# Substitutions in a minibinder against a HicB family antitoxin

The target is a type II toxin-antitoxin system HicB family antitoxin from Candidatus Woesearchaeota archaeon.

Target sequence: MKRNANYESENLVLSVPFIVKKTKKSYIAECLDLNIVTQGRTLKEAKENITEAINLHMKSASKLGILDNELEKLGVVRKKNKLEIPDSEIVRAPIRIPIS

Starting binder sequence: MTLYERAREIADAALEELEERLSRDPFGSFDPGEAGLSEGLLAQLLQQLVSVYGVILAEAADAGEDPEEVERMREHYKYLRKKVKEAIEAQDQ

A model of the two together, with the target as the first chain:
Amino acid sequence: MKRNANYESENLVLSVPFIVKKTKKSYIAECLDLNIVTQGRTLKEAKENITEAINLHMKSASKLGILDNELEKLGVVRKKNKLEIPDSEIVRAPIRIPIS
Amino acid sequence: MTLYERAREIADAALEELEERLSRDPFGSFDPGEAGLSEGLLAQLLQQLVSVYGVILAEAADAGEDPEEVERMREHYKYLRKKVKEAIEAQDQ
């Protein structure tokens, strides 16, 4: 049994959702929960930029002592000194929009 | 003046203020009251402005603005993101 991985789990690893949209000549990545938006010339660049921005945002929040507030925006709550991630789902749904 | 020209001016002014504080003594002041309006708050504000700048850059590129101007905006956007990263990492103790 590998106990070292458990003792090194002082870092929280989250799957943070973001949306990437193609424009005519750009890609826009948006993390709506944190109000972070980045631009890239390629899909890869936009994904890298938003990932970096999210990490920097959470790092800054931790240093400013507001980490729990920002985690709450991501649906993470602290109970009994444990962090709980709510059961959630990201979906795309078709809608009908009048265009005229 | 266009919307993105105004956005550039605001982002540049915010960055200039942040860089001035970093070079002068961002947290070494004897005034504890001003420490609460610290480099960290300015970095957070700049981070938000950089997000808006990226959206404006995408709109300028889509609109077929002068390609040289769009490329200058891309380089400036890249520079601003770098400075935000540096400012946030400078909050390390």

All structures and binding outcomes described here are computed predictions, not measurements.

## G33->E and G40->A

The first mutant replaces two glycines in the starting binder, which is the reference until a mutant outranks it. G33 lies in a loop with no steady target contact, and G40 in helix 2 just grazes target L64.

The mutant ranks about level with the reference, and neither substitution is kept. A40 rests against target L64 and forms a backbone hydrogen bond to target S60. Binder L37 also reaches target L64, while E33 finds no partner. These added contacts apparently count for little.

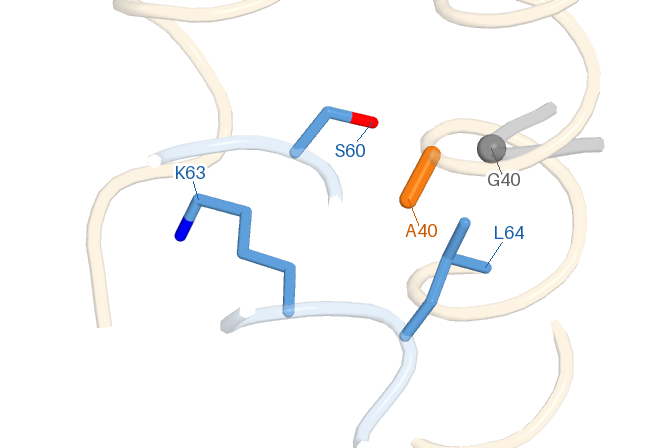
G40->A, with the old residue in gray, the new in orange and target S60, K63 and L64 in blue. Each close-up shows one of several predicted models, with close polar atoms joined by dashes; some don't hold up in repeat predictions, and the text doesn't count them.

## F27->S, Q44->R and Q91->L

Binder Q44, in helix 2, hydrogen-bonds to target S60 and lies against target L64. In the binder's loops, Q91 touches target K63 and F27 has no lasting contact.

Predicted affinity is higher, and this mutant becomes the reference. R44 keeps both contacts, adds packing against target S60 and A61, hydrogen-bonds to the backbone of target H57 and forms a salt bridge with target E70. L91 still touches target K63, S27 stays free, and binder K85 loses its salt bridge to target E52. Arginine's reach and charge plausibly explain the gain, although its effect is not isolated here.

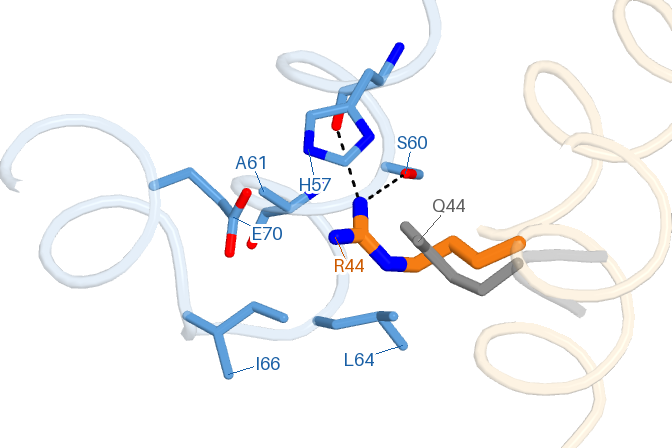
Q44->R among target H57, S60, A61, L64 and E70.

## G40->E, A43->L and R44->H

All three positions lie in the binder's helix 2. G40 brushes target L64, A43 has no steady partner, and R44 bonds to target H57, S60 and E70.

The mutant ranks far lower. No reliable complex is modelled, so its contacts are unknown. Removing the arginine while adding a carboxylate near the nonpolar target L64 may be doubly costly.

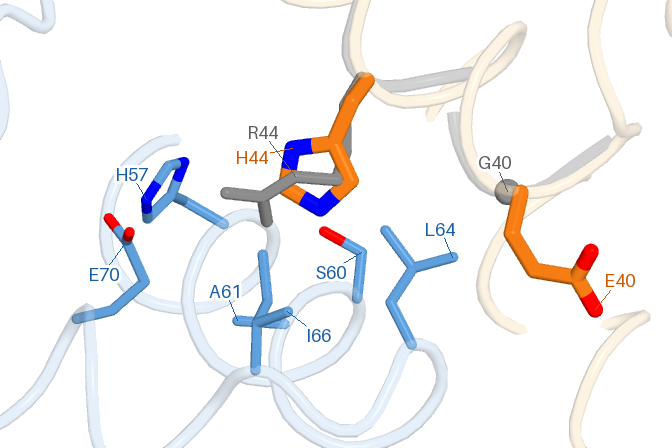
R44->H and G40->E with target H57, S60, L64 and E70.

## R44->K and E71->K

Lysine replaces both binder R44, the partner of target E70, and binder E71, which lightly touches target R41 from helix 3.

Binding is predicted to be far weaker, and the binder's placement is uncertain. Lysine retains the charge at position 44 but lacks arginine's broad hydrogen-bonding group, and at position 71 it may repel target R41. Either could be responsible.

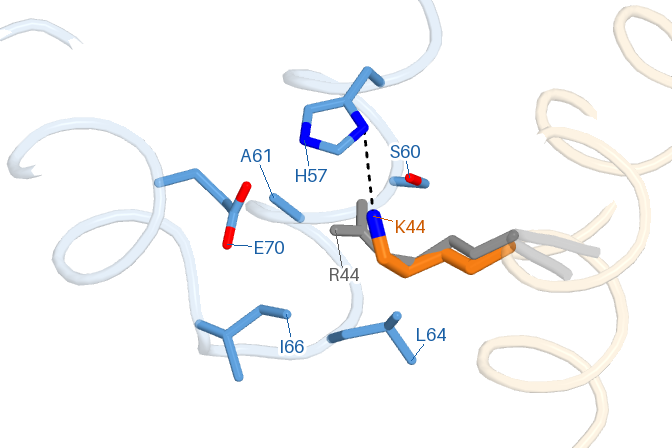
R44->K beside target H57, S60, L64 and E70.

## R44->H and A61->E

Binder R44 spans the target patch from H57 to E70. Farther along helix 2, binder A61 only skims target K25 and S26.

By the score, this mutant is far inferior. H44 lies against target H57 and L64 and hydrogen-bonds to target S60, but the salt bridge is gone. E61 gains hydrogen bonds to target S26 and Q39, while binder Q47 changes partners and binder I88 loses contacts. New hydrogen bonds evidently need not improve a design, perhaps because polar groups must shed water to form them.

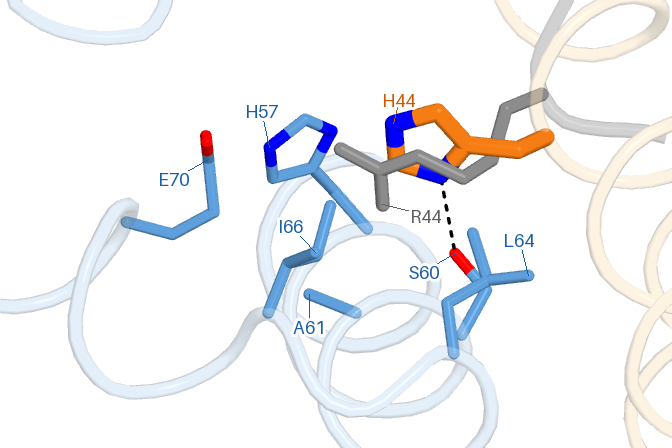
R44->H with target H57, S60, L64 and E70.

## R44->H and R81->K

Two of the binder's salt-bridging arginines change. R44 pairs with target E70, and R81 in helix 3 pairs with target E52 while hydrogen-bonding to target N49.

Together the substitutions are expected to hurt greatly, and they yield no dependable binding geometry. Lysine may be unable to serve both partners of R81, compounding the change at position 44.

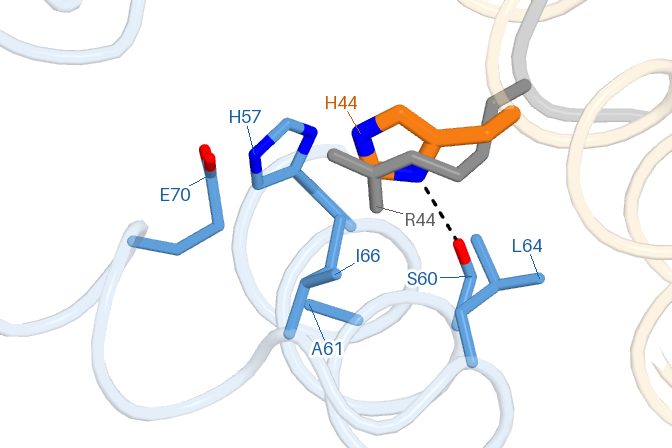
R44->H near target H57, S60, A61 and E70.

## D92->L

D92, in the binder's terminal loop, lies against target K63 and forms a salt bridge with it.

Predicted affinity is essentially unchanged, so D92 stays. L92 packs against target K59 and K63. Binder K85 regains its bridge to target E52, while binder I88 and E89 lose backbone hydrogen bonds to target K63. The gains and losses seem to cancel.

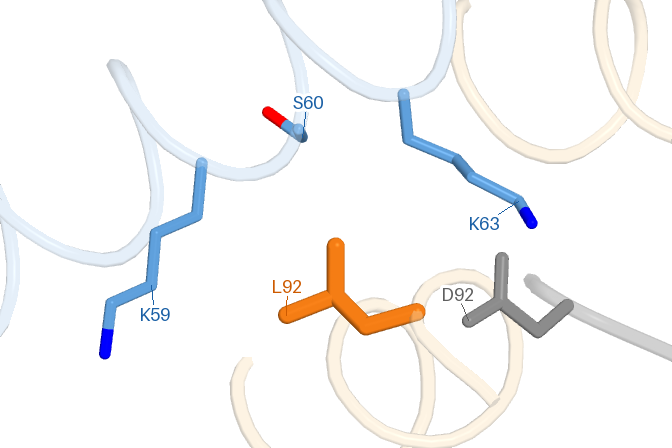
D92->L near target K59, S60 and K63, with the old binder laid onto the new pose.

## D25->M, V55->S and R81->L

Binder D25 occupies a loop without steady target contact. V55 in helix 2 rests on target V37, and R81 engages target N49 and E52.

This combination ranks far below the reference and cannot be placed on the target with confidence. Serine probably weakens a hydrophobic contact, and leucine can supply neither polar interaction of R81, but their shares of the loss cannot be separated.

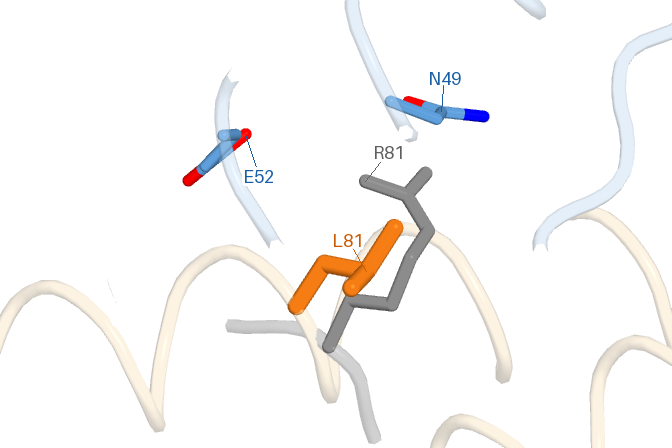
R81->L beside target N49 and E52.

## R44->H

Histidine now replaces binder R44 alone, at the position that bonds to target H57, S60 and E70.

The mutant is predicted to bind more weakly, and R44 is retained. H44 touches target H57 and L64 and keeps the hydrogen bond to target S60, but loses the backbone bond and the salt bridge. Binder Q47 shifts from target A53 to target L56, H57 and S60. Histidine, shorter and mostly neutral, is probably a poor partner for target E70. The drop is smaller than in the earlier H44 mutants, suggesting that their other substitutions add to the cost.

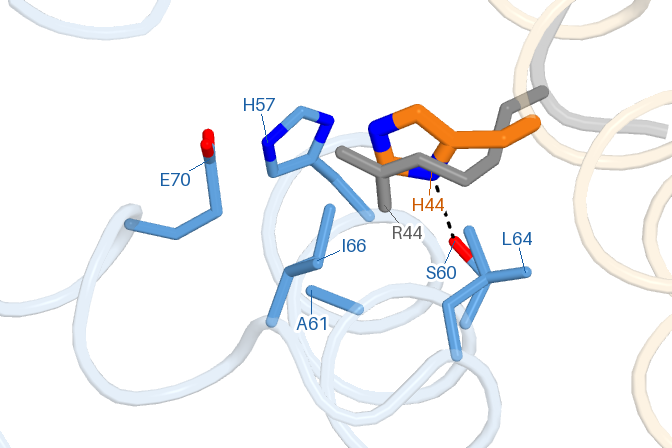
R44->H among target H57, S60, L64, I66 and E70.

## A61->K, I88->M and D92->E

Binder A61 sits at the edge of target K25 and S26. I88 in helix 3 nestles against target L56, K59 and S60, and D92 pairs with target K63.

Predicted affinity is far lower, with no trustworthy model of the complex. K61 may be repelled by target K25, and flexible methionine may fit less well than branched isoleucine. Even the charge-preserving E92 could contribute.

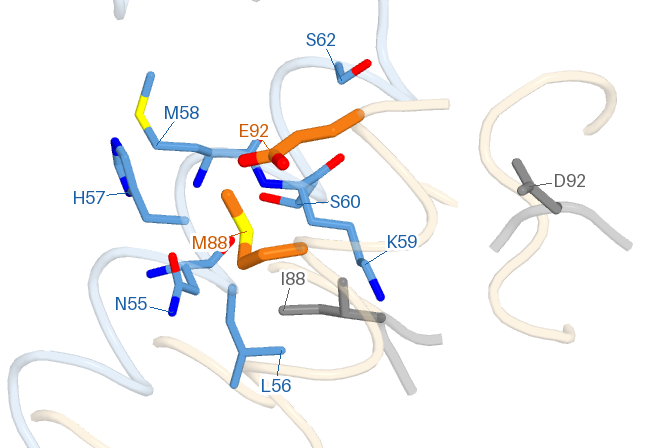
I88->M and D92->E, overlaid on the reference pose, with target L56, K59 and S60.

## Q47->L

Q47, in the binder's helix 2, hydrogen-bonds to the backbone of target A53.

The mutant ranks far lower. L47 packs against target L56, but its side chain cannot form hydrogen bonds. A polar group may suit this spot near the target's backbone, although so small a change in contacts does not fully explain so large a drop.

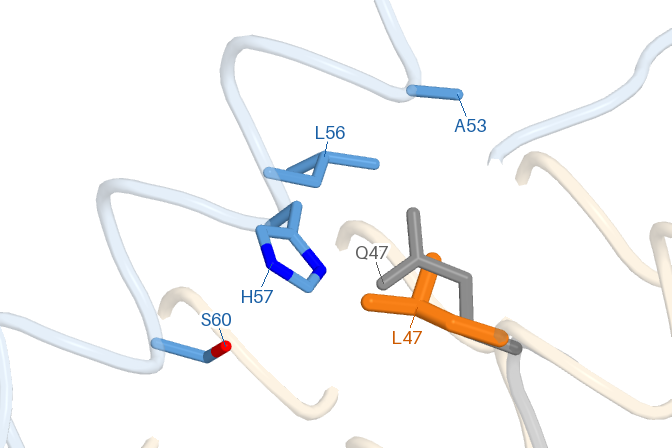
Q47->L with target A53, L56, H57 and S60.

## D62->G, R74->G and Y77->H

Binder D62 in helix 2 hydrogen-bonds to target T23 and the backbone of target K24 and K25. In helix 3, R74 lies against target R41, and Y77 packs against target Q39 and bonds to its backbone.

The result is far inferior by the score, and no convincing pose emerges. Glycine cannot reproduce the aspartate's hold on the target loop, two glycines may destabilize the helices, and histidine may lack tyrosine's reach.

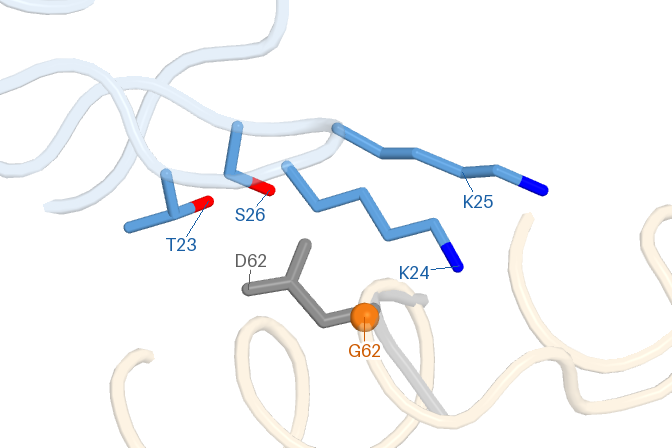
D62->G, overlaid on the reference pose, beside target T23, K24, K25 and S26.

## G54->N, A58->L and D62->Q

Three residues along the binder's helix 2 grow larger. G54 grazes target Q39, A58 contacts target I28, and D62 holds the target loop from T23 to K25.

Much weaker binding is predicted, and the new contacts cannot be assigned. The larger side chains may crowd the target's strands, while neutral glutamine may suit the loop less well than aspartate.

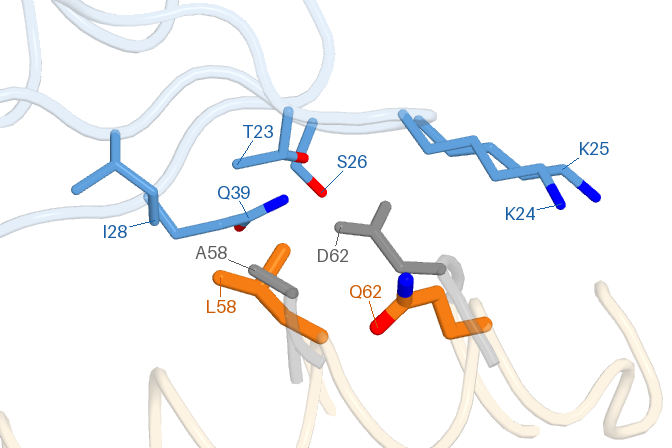
D62->Q and A58->L, overlaid on the reference pose, with target T23, K24, K25 and I28.

## G54->E, A58->I and L91->W

Binder G54 and A58 face target Q39 and I28, respectively, and loop residue L91 leans on target K63.

This mutant falls far below the reference in rank and has no reliable placement. As in the preceding mutant, positions 54 and 58 are both enlarged, which suggests limited room there, though the tryptophan may also matter.

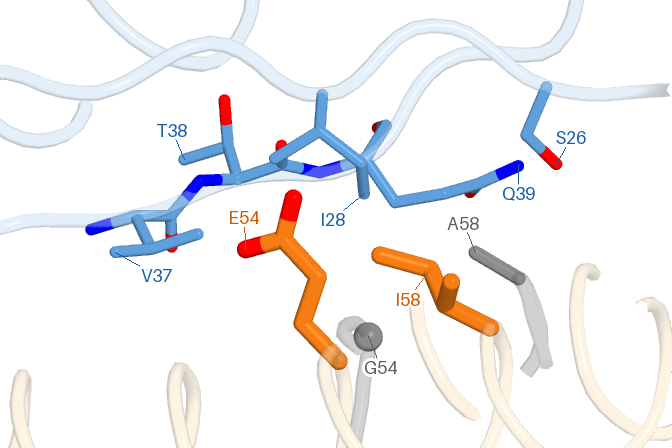
A58->I and G54->E, overlaid on the reference pose, with target I28, V37 and Q39.

## R74->Y

Binder R74 in helix 3 packs against target R41, bringing two positive charges close together.

The mutant is predicted to bind more tightly and becomes the reference. Y74 preserves the packing against target R41 and also touches and hydrogen-bonds to target E45. At the binder's tail, L91 gains a backbone hydrogen bond to target K63 as D92 loses its packing there. The likely benefit is that a neutral ring removes repulsion while its hydroxyl offers another bond.

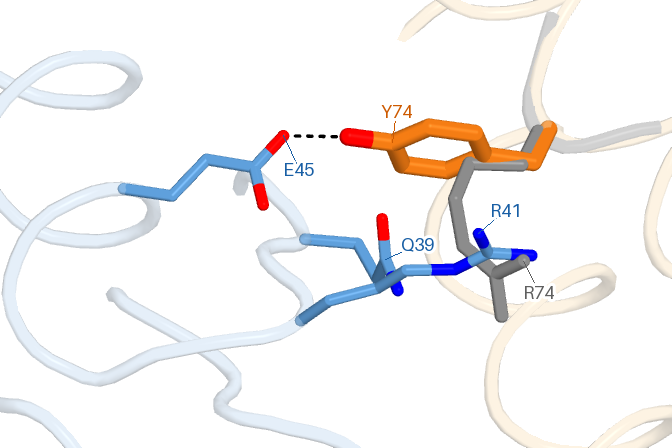
R74->Y beside target Q39, R41 and E45.

## A43->L and K85->R

Binder A43 in helix 2 makes no steady target contact, and K85 in helix 3 rests against target L56.

The pair ranks higher, and both substitutions enter the reference. R85 keeps that packing and forms a salt bridge with target E52, while L43 only brushes target S60 and L64. Binder L91 now reaches target L64, but R44 stops packing against target S60 and L64, and Q47 loses its bond to target A53. The new salt bridge is a plausible cause, though L43 may contribute through this rearrangement.

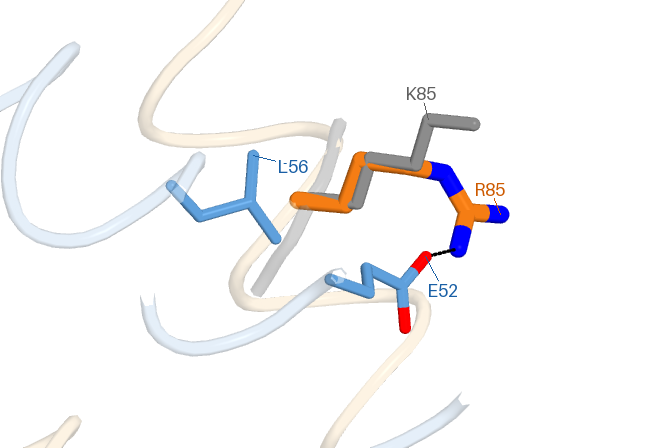
K85->R with target E52 and L56.

## L57->N

L57, in the binder's helix 2, lies against target Q39.

This single substitution is expected to hurt severely, so L57 is retained. With no secure model of the complex, the reason is uncertain. Asparagine offers less nonpolar surface and favors helices less than leucine, so both the contact and the binder's fold could suffer.

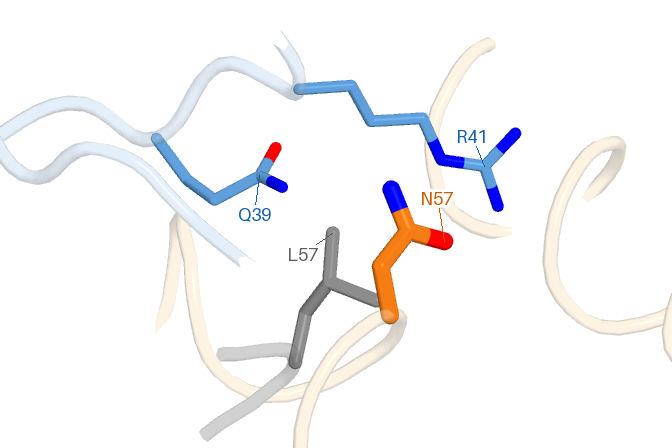
L57->N, overlaid on the reference pose, near target Q39 and R41.

## E71->D

In the current reference, binder E71 forms a salt bridge from helix 3 to target R41.

The ranking hardly moves, and E71 stays. D71 makes the same salt bridge, which suggests that either length of acidic side chain serves here.

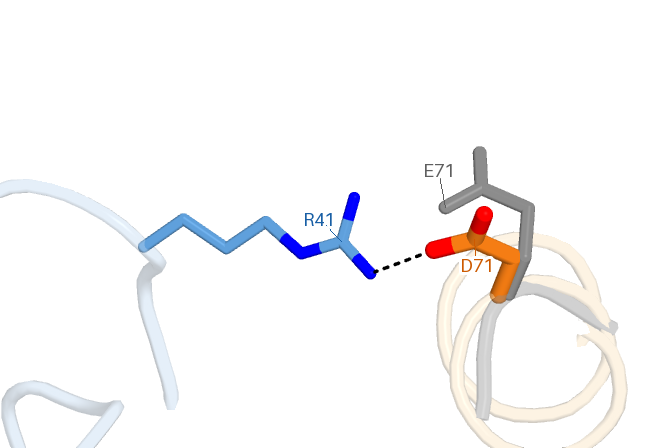
E71->D beside target R41.

## The final design and what the predictions favor

The best design is the A43->L and K85->R mutant, which also carries F27->S, Q44->R, R74->Y and Q91->L. It ranks far higher than the starting binder, and its interface is modelled with confidence.

Final binder sequence: MTLYERAREIADAALEELEERLSRDPSGSFDPGEAGLSEGLLLRLLQQLVSVYGVILAEAADAGEDPEEVERMYEHYKYLRKKVREAIEALDQ

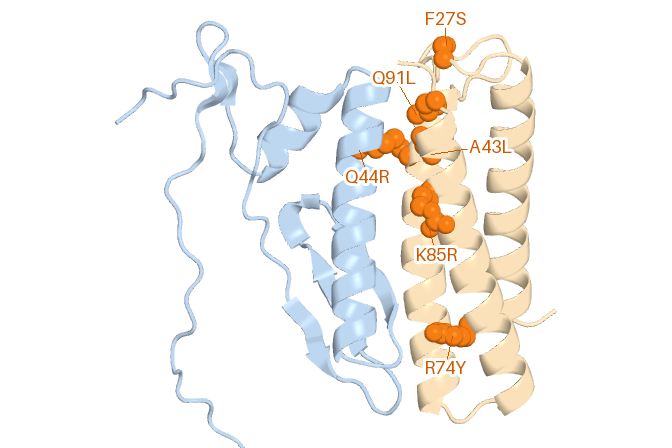
The final complex, with the target in pale blue, the binder in pale orange and side chains that differ from the start as orange spheres.

Along the binder's helix 2, the predictions favor arginine at 44 to pair with target E70, glutamine over leucine at 47, and leucine over asparagine at 57 against target Q39. Binder S51 and V55 meet target V37, small residues at 54 and 58 fit against the target's strands, and D62 holds the target's T23 to K25 loop. These latter preferences rest on modelled contacts or combined substitutions and are less certain.

Along helix 3, they favor an acid at 71 for target R41, tyrosines at 74 and 77 for target E45 and Q39, and arginines at 81 and 85 around target E52. Nonpolar binder residues complete the interface, with I88 on target L56, and F30 and L91 on target L64.

The predictions argue against histidine at 44, a positive charge facing target R41 and, more tentatively, added bulk at 54 and 58 or the loss of binder D62 or R81.